Reading an antibody interface with a Rhizobium DUF982 protein

An aspartate on a helix of the target, a DUF982 domain-containing protein from an unclassified Rhizobium, sits where the heavy and light chains of our antibody Fv meet. With no affinity measurements behind them, all the structures and outcomes described here are computed predictions.

Target sequence: MTDILWTKPVKVATGRGYRVVAGPSQALDCLENWQGGKGRFYSHARDICRSALAAPEKAGKAREAFVAAHLDAAIPFA

Starting Fv: VH: QVQLQQSRAELARPGASVKMSCKASGYTFTDYSYQWVKQRPGQALEWIGYILAYNGSTKNNQKFKDKATLTADKSSSTAYMQLSSLTSDDSAVYYCARGYNRMNYWGQGTTLTVSS VL: DIVLTQSPAILSVTPGDSVSLSCRASQSAGISLHWYQQRSHESPRLLITYATILQSGIPSRFSGNGSGTDFTLNINSVETEDFGMYFCQQSLSTPRTFGGGTKLEIK

Predicted starting complex, target first:
Amino acid sequence: MTDILWTKPVKVATGRGYRVVAGPSQALDCLENWQGGKGRFYSHARDICRSALAAPEKAGKAREAFVAAHLDAAIPFA
Amino acid sequence: QVQLQQSRAELARPGASVKMSCKASGYTFTDYSYQWVKQRPGQALEWIGYILAYNGSTKNNQKFKDKATLTADKSSSTAYMQLSSLTSDDSAVYYCARGYNRMNYWGQGTTLTVSS
Amino acid sequence: DIVLTQSPAILSVTPGDSVSLSCRASQSAGISLHWYQQRSHESPRLLITYATILQSGIPSRFSGNGSGTDFTLNINSVETEDFGMYFCQQSLSTPRTFGGGTKLEIK
């Protein structure tokens, strides 16, 4: 079983640059190491990314939620 | 402090079963996934499977489908692996590790010795 | 299954040497390739994740590169604490798989 990938990856800030996050499972790695507050946007991103692990149709919403969590936490992304 | 404390070494007879534990501390258990890995002496690592702590969902390596059963107990923040129908080939160190994709925190390992 | 083949199996070096360890995948692993160090009688320790990202607390003499089927772990100026086993692991698909390992030993 191959990982579900986003058509357009998200690059998220790290200490010295950016990390490419290419799908919901990779996003869960980021959320598992989340340095920001664990508020409503964080929780929603986590829940949607979990749901998308076996549901390709949820991949788009997972990407949107992941981006929204970064916006809420003021963590740079591209 | 993120910690994964694994249960003590086990000595078992062929045909028996053993259940190993992996107790998480220093963080919210249900926020993470847990993987299990086998290592026989002097050999490479073998992936057994993972469990999603929040809902108990598992994925096992087909090689271990009838050998290993993964469970999690939210109330005790503990992941478990039961090995059944033990043979000498099951003698190994078994690690639990935290993470869905990469394993960034590892338990100390539980040594299982199966001897007649 | 994605089979990971590491080479060389044994790499004998003197402290101060720079080395490269190879991990080749039987089919693309994308960037979902991770490197671990295991010293004698210890649990594995994550060094590099997603091919290139150095883990917090890991010395900068370690670096990784590659994508797809060819991945490299570099150790610039090997130190005595670096001797031990090195494993690659892919997470693009299930089952997760490990390479057979490279033993880094003193010459």
């Amino acid at each position: 079983m191959t990982d579900i990938l986003w058509t357009k990856p998200v690059k998220v800030a790290t200490g010295r640059g950016y990390r490419v996050v290419a799908g919901p499972s990779q996003a869960l790695d980021c959320l598992e190491n989340w340095q920001g507050g664990k508020g409503r946007f964080y929780s929603h991103a986590r829940d949607i990314c979990r749901s998308a692990l076996a549901a390709p149709e949820k991949a788009g919403k997972a990407r949107e939620a992941f981006v929204a969590a970064h916006l809420d936490a003021a963590i740079p992304f591209a | 402090q993120v910690q994964l404390q694994q249960s003590r070494a086990e000595l078992a007879r062929p045909g028996a079963s053993v259940k190993m534990s992996c107790k998480a501390s220093g963080y919210t258990f249900t926020d993470y996934s847990y993987q299990w890995v086998k290592q026989r002496p002097g050999q490479a690592l073998e992936w057994i499977g993972y469990i999603l702590a929040y809902n108990g969902s598992t994925k096992n390596n087909q090689k271990f489908k009838d050998k290993a059963t993964l469970t999690a107990d939210k109330s005790s923040s503990t992941a478990y692996m039961q090995l059944s129908s033990l043979t000498s080939d099951d003698s190994a160190v078994y690690y639990c590790a935290r993470g869905y994709n990469r394993m960034n925190y590892w338990g100390q390992g539980t040594t299982l010795t199966v001897s007649s | 299954d994605i089979v990971l083949t590491q080479s060389p199996a044994i790499l004998s070096v003197t402290p101060g040497d720079s080395v490269s360890l190879s991990c080749r995948a039987s089919q693309s692993a994308g960037i979902s390739l991770h490197w671990y160090q295991q010293r004698s009688h210890e649990s594995p320790r994550l060094l590099i994740t997603y091919a290139t990202i150095l883990q917090s607390g890991i010395p900068s003499r370690f670096s990784g590169n590659g994508s797809g089927t060819d991945f490299t772990l570099n150790i610039n100026s090997v130190e005595t604490e670096d001797f031990g086993m090195y494993f690659c692991q892919q997470s693009l698909s299930t089952p997760r798989t490990f390479g057979g390992g490279t033993k880094l030993e003193i010459k």

The prefixes H: and L: mark the binder's heavy and light chains, and unprefixed residues belong to the target. Numbering is sequential along each chain rather than following an antibody scheme.

That aspartate is Asp29. In the starting design, CDR-H3 and CDR-L2 converge on it and its helical neighbours. CDR-H1 and CDR-H2 reach Arg46 and Arg50, while CDR-L3 hydrogen-bonds to the backbone of the target's N-terminal loop. Each variant is compared with the baseline, the best design up to that point.

Variant 1. H:Tyr100Ile replaces a CDR-H3 tyrosine that packs against Ser25 and Leu53. Predicted affinity rises, and this becomes the baseline. The isoleucine gives up Ser25 but keeps Leu53, which H:Leu52 now also contacts, and L:Arg96 gains a salt bridge to Asp3. A compact aliphatic side chain probably fits beside Leu53 more easily than a ring, letting the surrounding loops settle.

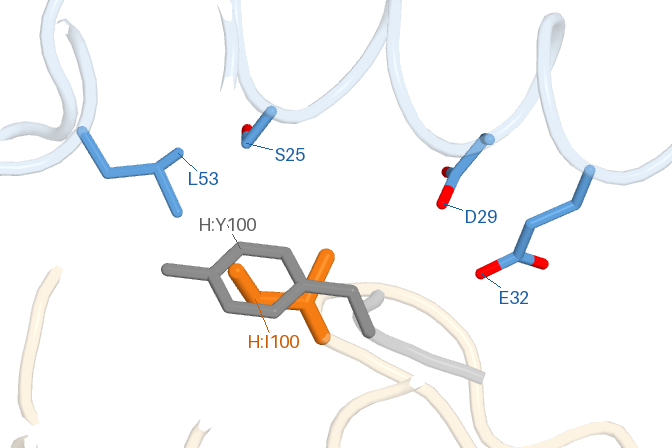
H:Tyr100Ile near Ser25, Asp29, Glu32 and Leu53, with the old side chain in gray, the new one in orange and target residues in blue. These views use one predicted model apiece and draw its polar contacts as dashes; the description keeps to bonds found in a majority of the models.

Variant 2. H:Asp31Asn alters the CDR-H1 salt-bridge partner of Arg46, and H:Tyr54Gln removes a CDR-H2 ring lying against Arg50. The pair is predicted to destabilize the complex and is dropped. Both amides still touch their arginines, with H:Asn31 making a backbone hydrogen bond, but the Arg46 salt bridge disappears, as does one between H:Arg102 and Glu32. The lost charge, the lost aromatic surface or both could be responsible.

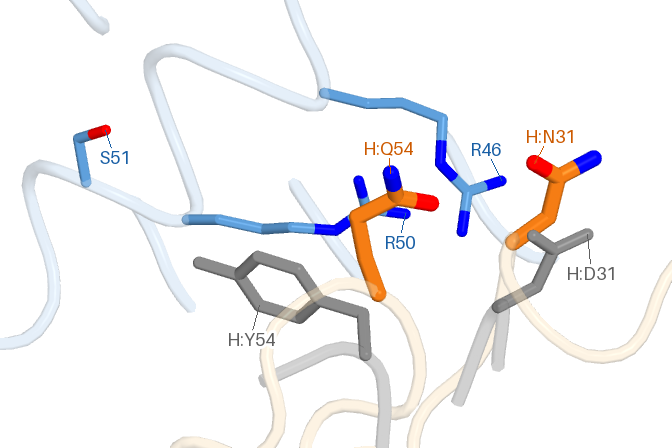
H:Asp31Asn and H:Tyr54Gln with Arg46, Arg50 and Ser51.

Variant 3. H:Leu52Phe enlarges the CDR-H2 residue that rests on Leu53. This is expected to reduce affinity, so the leucine stays. Phenylalanine reaches Leu28 and Arg50 as well as Leu53, and CDR-H1 gains polar contacts. However, H:Ile100 loses Leu53, H:Thr30 its backbone hydrogen bond to Arg50, and H:Arg102 its salt bridge to Glu32. The ring seems to win its contacts by displacing its neighbours.

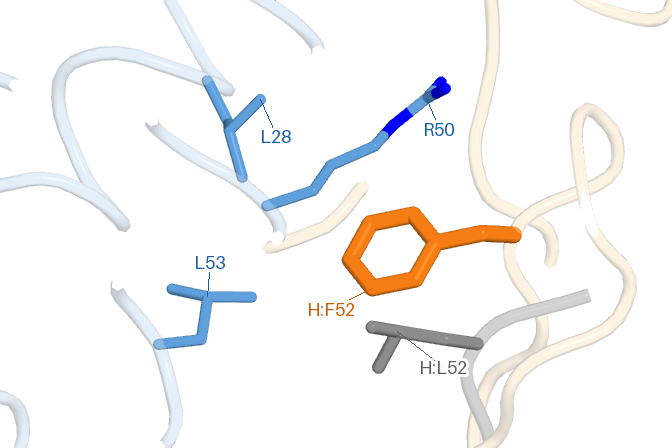
H:Leu52Phe with Leu28, Arg50 and Leu53.

Variant 4. H:Tyr54Lys again replaces the ring on Arg50. It comes with L:Leu92Val in CDR-L3, where leucine packs on Thr2 and Leu5 and shares a backbone hydrogen bond with Asp3. Predicted affinity falls sharply, and neither mutation is kept. The lysine finds a salt bridge with Asp47 but brings positive charge close to Arg50, while the valine only grazes Thr2 and Asp3. Repulsion and a loosened hold on the N-terminal loop are both plausible costs.

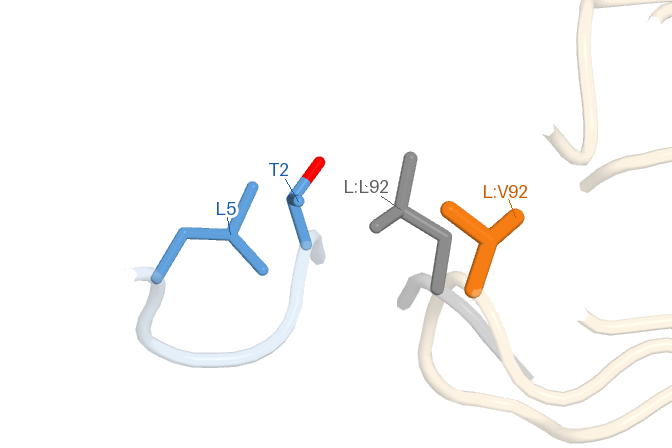
L:Leu92Val with Thr2 and Leu5.

Variant 5. H:Asn101Glu changes a CDR-H3 residue hydrogen-bonded to Ser25 and Asp29. L:Tyr50Asp changes a CDR-L2 ring that covers Arg19, Gln26 and Asp29 and hydrogen-bonds to the last. Together they are predicted to destabilize the complex, and the baseline stands. L:Asp50 forms a salt bridge with Arg19, but H:Glu101 lies against Asp29 and near Asp3. Adding carboxylates to this acidic neighbourhood may cost more than the salt bridge returns.

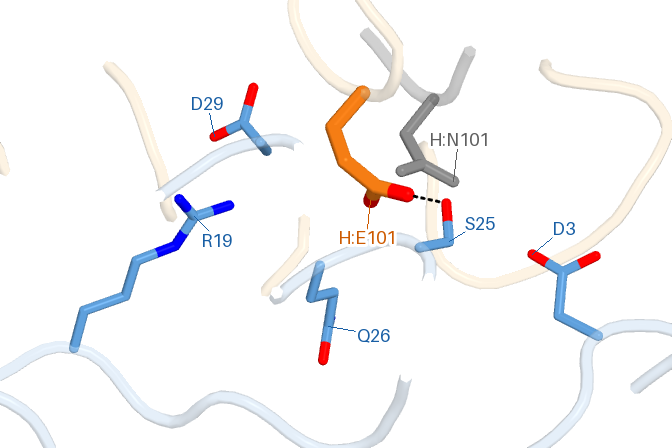
H:Asn101Glu with Asp3, Arg19, Ser25, Gln26 and Asp29.

Variant 6. L:Tyr50Gln, alone, replaces the same ring spanning Arg19, Gln26 and Asp29. The mutation is expected to enhance affinity and is carried forward. Glutamine retains only the packing on Arg19, and H:Asn101 loses some hydrogen bonds. Meanwhile H:Ser33 engages Glu32 through both backbone and side chain, and H:Ile100 shifts from Leu53 to Leu28. Removing the ring may let the helix sit better against the heavy chain, although similar gains appear in variant 5 and so cannot be the whole explanation.

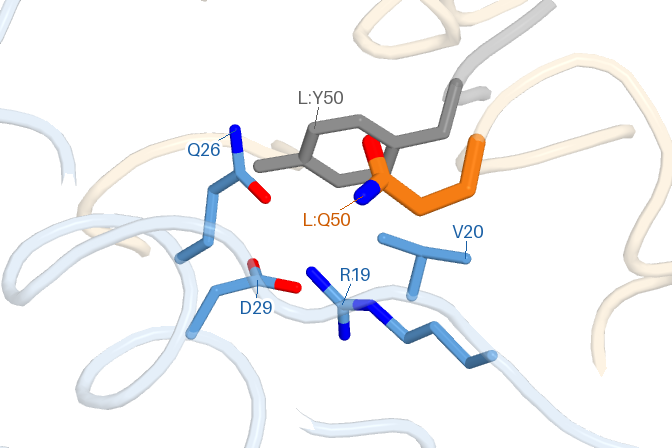
L:Tyr50Gln with Arg19, Val20, Gln26 and Asp29.

Variant 7. L:Leu92Val and L:Arg96Thr both alter CDR-L3, where the leucine touches Thr2 and the Asp3 backbone and the arginine pairs with the Asp3 carboxylate. A large fall in predicted affinity rules out the combination. Valine scarcely reaches Asp3, and threonine makes no lasting contact. CDR-H3 also loses hydrogen bonds involving Ser25 and Asp29. Releasing Asp3 is the likely problem, though we cannot apportion it between the mutations.

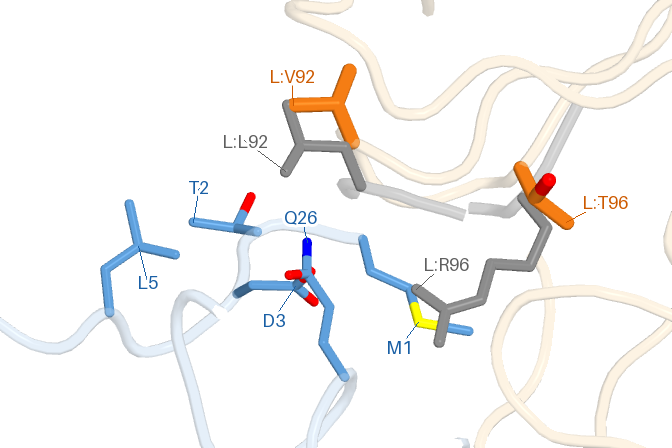
L:Leu92Val and L:Arg96Thr with Met1, Thr2, Asp3, Leu5 and Gln26.

Variant 8. H:Ser33Asn replaces the CDR-H1 serine bonded to Glu32, while H:Tyr50Asp replaces a CDR-H2 tyrosine that just brushes Leu53. The pair is predicted to destabilize the complex severely and is discarded. No reliable binding arrangement emerges, so there are no new contacts to interpret. Disturbing the Glu32 bonds or placing a charge near Leu53 might be at fault, but this is conjecture.

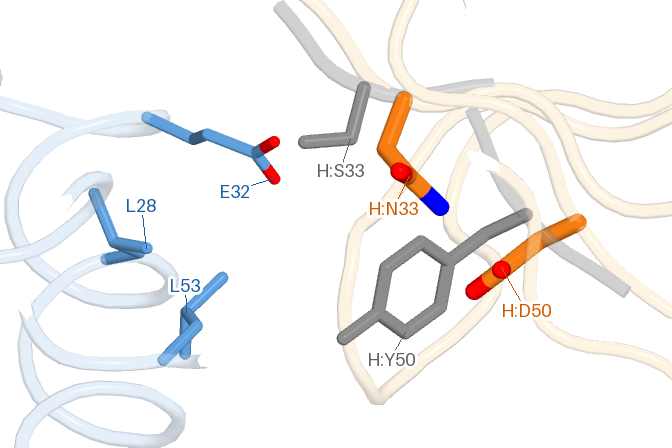
H:Ser33Asn and H:Tyr50Asp with Leu28, Glu32 and Leu53.

Variant 9. H:Asn104Val changes the CDR-H3 hydrogen-bond partner of Asn33, and L:Ser32Asp the CDR-L1 partner of Gln26. These mutations are expected to reduce affinity greatly, leaving the baseline in place. The aspartate still bonds to Gln26, but the valine hardly meets Asn33. H:Ile100 and H:Arg102 also lose backbone hydrogen bonds to Glu32 and Asp29, respectively. Valine may unsettle CDR-H3, or the added acid may be unwelcome near the acidic helix.

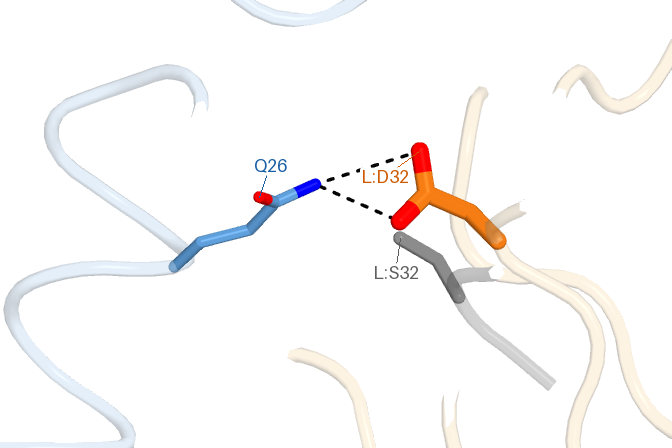
L:Ser32Asp with Gln26.

Variant 10. H:Ser33Gly removes only the side chain of the serine that hydrogen-bonds to Glu32. Predicted affinity falls steeply, and serine is retained. Glycine makes no persistent contact, and H:Ile100 slides from Leu28, Asp29 and Glu32 toward Ser25 and Leu53. Because this mutation stands alone, it is good evidence that the serine matters, probably by holding Glu32 and thereby positioning the helix against CDR-H3.

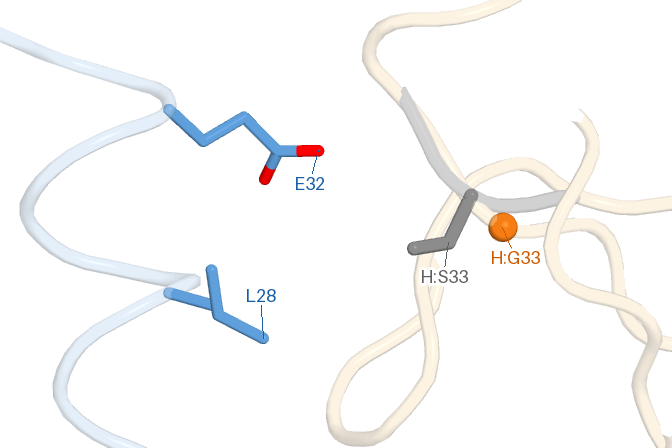
H:Ser33Gly with Leu28 and Glu32.

Variant 11. L:Ile31Asn replaces a CDR-L1 residue packed on Val20, and L:Gln50Ser shortens the one packed on Arg19. The combination is predicted to stabilize the complex and becomes the baseline. The asparagine only skims Arg19 and Val20, whereas the serine both packs against Arg19 and hydrogen-bonds to it. L:Ile53 now reaches Thr14, and H:Asn101 regains a bond to Ser25. Smaller or more polar residues may let the light chain lie closer to the target's strands, though neither mutation is tested separately.

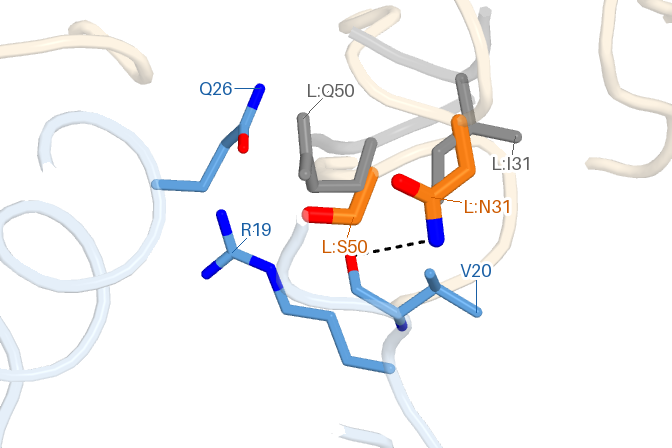
L:Gln50Ser and L:Ile31Asn with Arg19, Val20 and Gln26.

Variant 12. H:Asp31Tyr replaces the salt-bridge partner of Arg46. L:Leu92Phe enlarges a leucine that, in this baseline, lightly touches Asp3, Leu5 and Gln26. We see a large drop in predicted affinity, and both are abandoned. The tyrosine packs on Arg46 and makes a backbone hydrogen bond to Arg50, while the phenylalanine contacts Thr2 and bonds to the Asp3 backbone. But the salt bridge is gone, and CDR-H3 loses contacts with Asp29, Glu32 and Asn33. Bulk at the edges may be disturbing the centre.

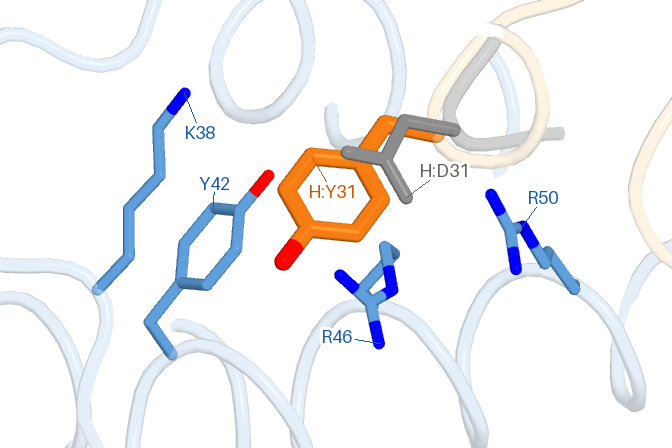
H:Asp31Tyr with Lys38, Tyr42, Arg46 and Arg50.

Variant 13. H:Gly99Asn adds a side chain in CDR-H3 where glycine barely meets Glu32, and L:Asn31Thr changes the residue skimming Arg19 and Val20. The pair is expected to enhance affinity and is adopted. Neither new residue makes more than a glancing contact, so direct interactions do not explain the gain. H:Ile100 recovers Leu53 and H:Asn101 adds a backbone hydrogen bond to Asp29, which hints at a better-seated CDR-H3.

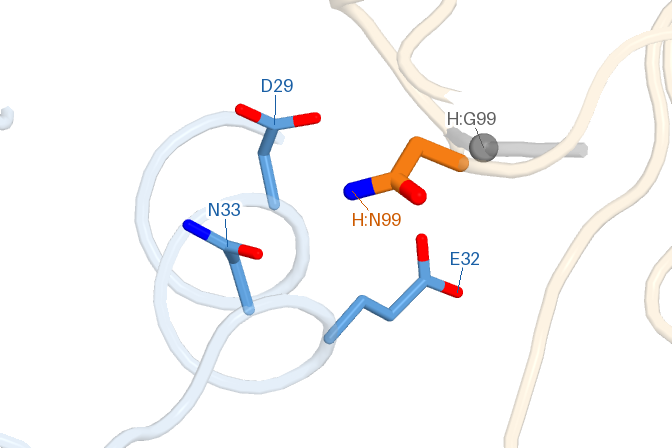
H:Gly99Asn with Asp29, Glu32 and Asn33.

Variant 14. L:Ile53Leu exchanges the CDR-L2 residue lying on Thr14 and Arg19 for its isomer. Predicted affinity is essentially unchanged, so isoleucine remains. Leucine extends the packing to Gly17 and Tyr18, and H:Asn99 gains a hydrogen bond to Asn33. This patch apparently accepts either shape, and touching more residues brings no evident benefit.

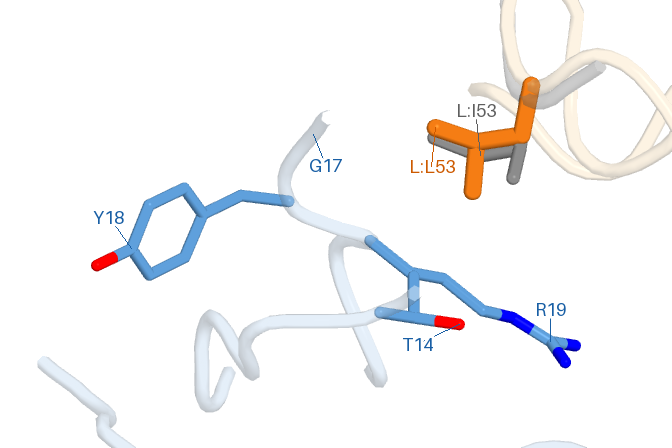
L:Ile53Leu with Thr14, Gly17, Tyr18 and Arg19.

Variant 15. L:Ser50Tyr restores the original ring in place of the serine bonded to Arg19. L:Leu92Ser shrinks the leucine that contacts Thr2 and the Asp3 backbone. Predicted affinity falls, and the baseline holds. Tyrosine again covers Arg19, Gln26 and Asp29, hydrogen-bonding to both charged residues. Serine keeps the Asp3 backbone bond but loses Thr2. Variant 6 suggests that the ring is a liability despite its contacts, though the lost packing could also contribute.

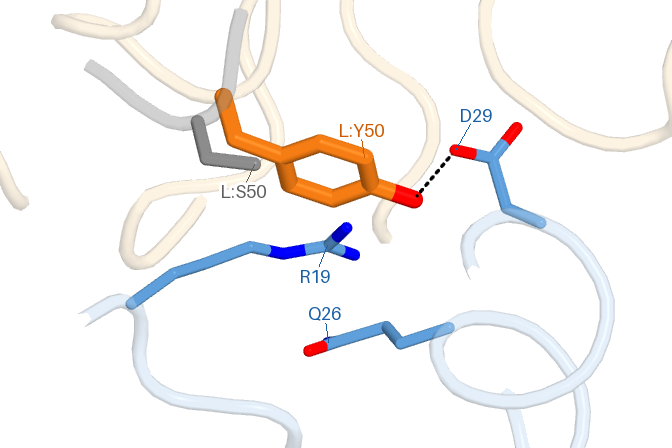
L:Ser50Tyr with Arg19, Gln26 and Asp29.

The best design overall is variant 13, which differs from the start by H:Gly99Asn, H:Tyr100Ile, L:Ile31Thr and L:Tyr50Ser. Its predicted affinity is far higher than that of the starting Fv, and its interface is modelled with confidence.

Final Fv: VH: QVQLQQSRAELARPGASVKMSCKASGYTFTDYSYQWVKQRPGQALEWIGYILAYNGSTKNNQKFKDKATLTADKSSSTAYMQLSSLTSDDSAVYYCARNINRMNYWGQGTTLTVSS VL: DIVLTQSPAILSVTPGDSVSLSCRASQSAGTSLHWYQQRSHESPRLLITSATILQSGIPSRFSGNGSGTDFTLNINSVETEDFGMYFCQQSLSTPRTFGGGTKLEIK

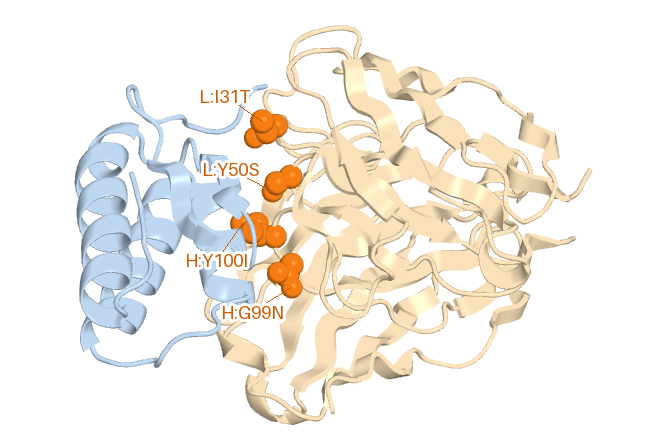
The whole final complex, with the target in pale blue, the binder in pale orange and side chains that differ from the start as orange spheres.

What does this target want from a binder? At the central helix, the predictions favor a serine at H:33 to hold Glu32, a neutral hydrogen-bonding residue at H:101 for Ser25 and Asp29, and H:Arg102 paired with Asp29. Beside Leu28 and Leu53 they favor aliphatic side chains, H:Ile100 and H:Leu52, over aromatic rings. Against Arg19 they favor a modest, neutral polar residue at L:50, with isoleucine or leucine at L:53.

Evidence elsewhere comes from paired mutations and is less certain. It supports keeping H:Asp31 opposite Arg46, H:Tyr54 on Arg50, H:Asn104 near Asn33, L:Ser32 on Gln26, and L:Leu92 and L:Arg96 at the N-terminal loop. The predictions argue against adding acids near Asp29 and Asp3, placing positive charge beside Arg50, or enlarging a side chain at the expense of CDR-H3's hold on the helix.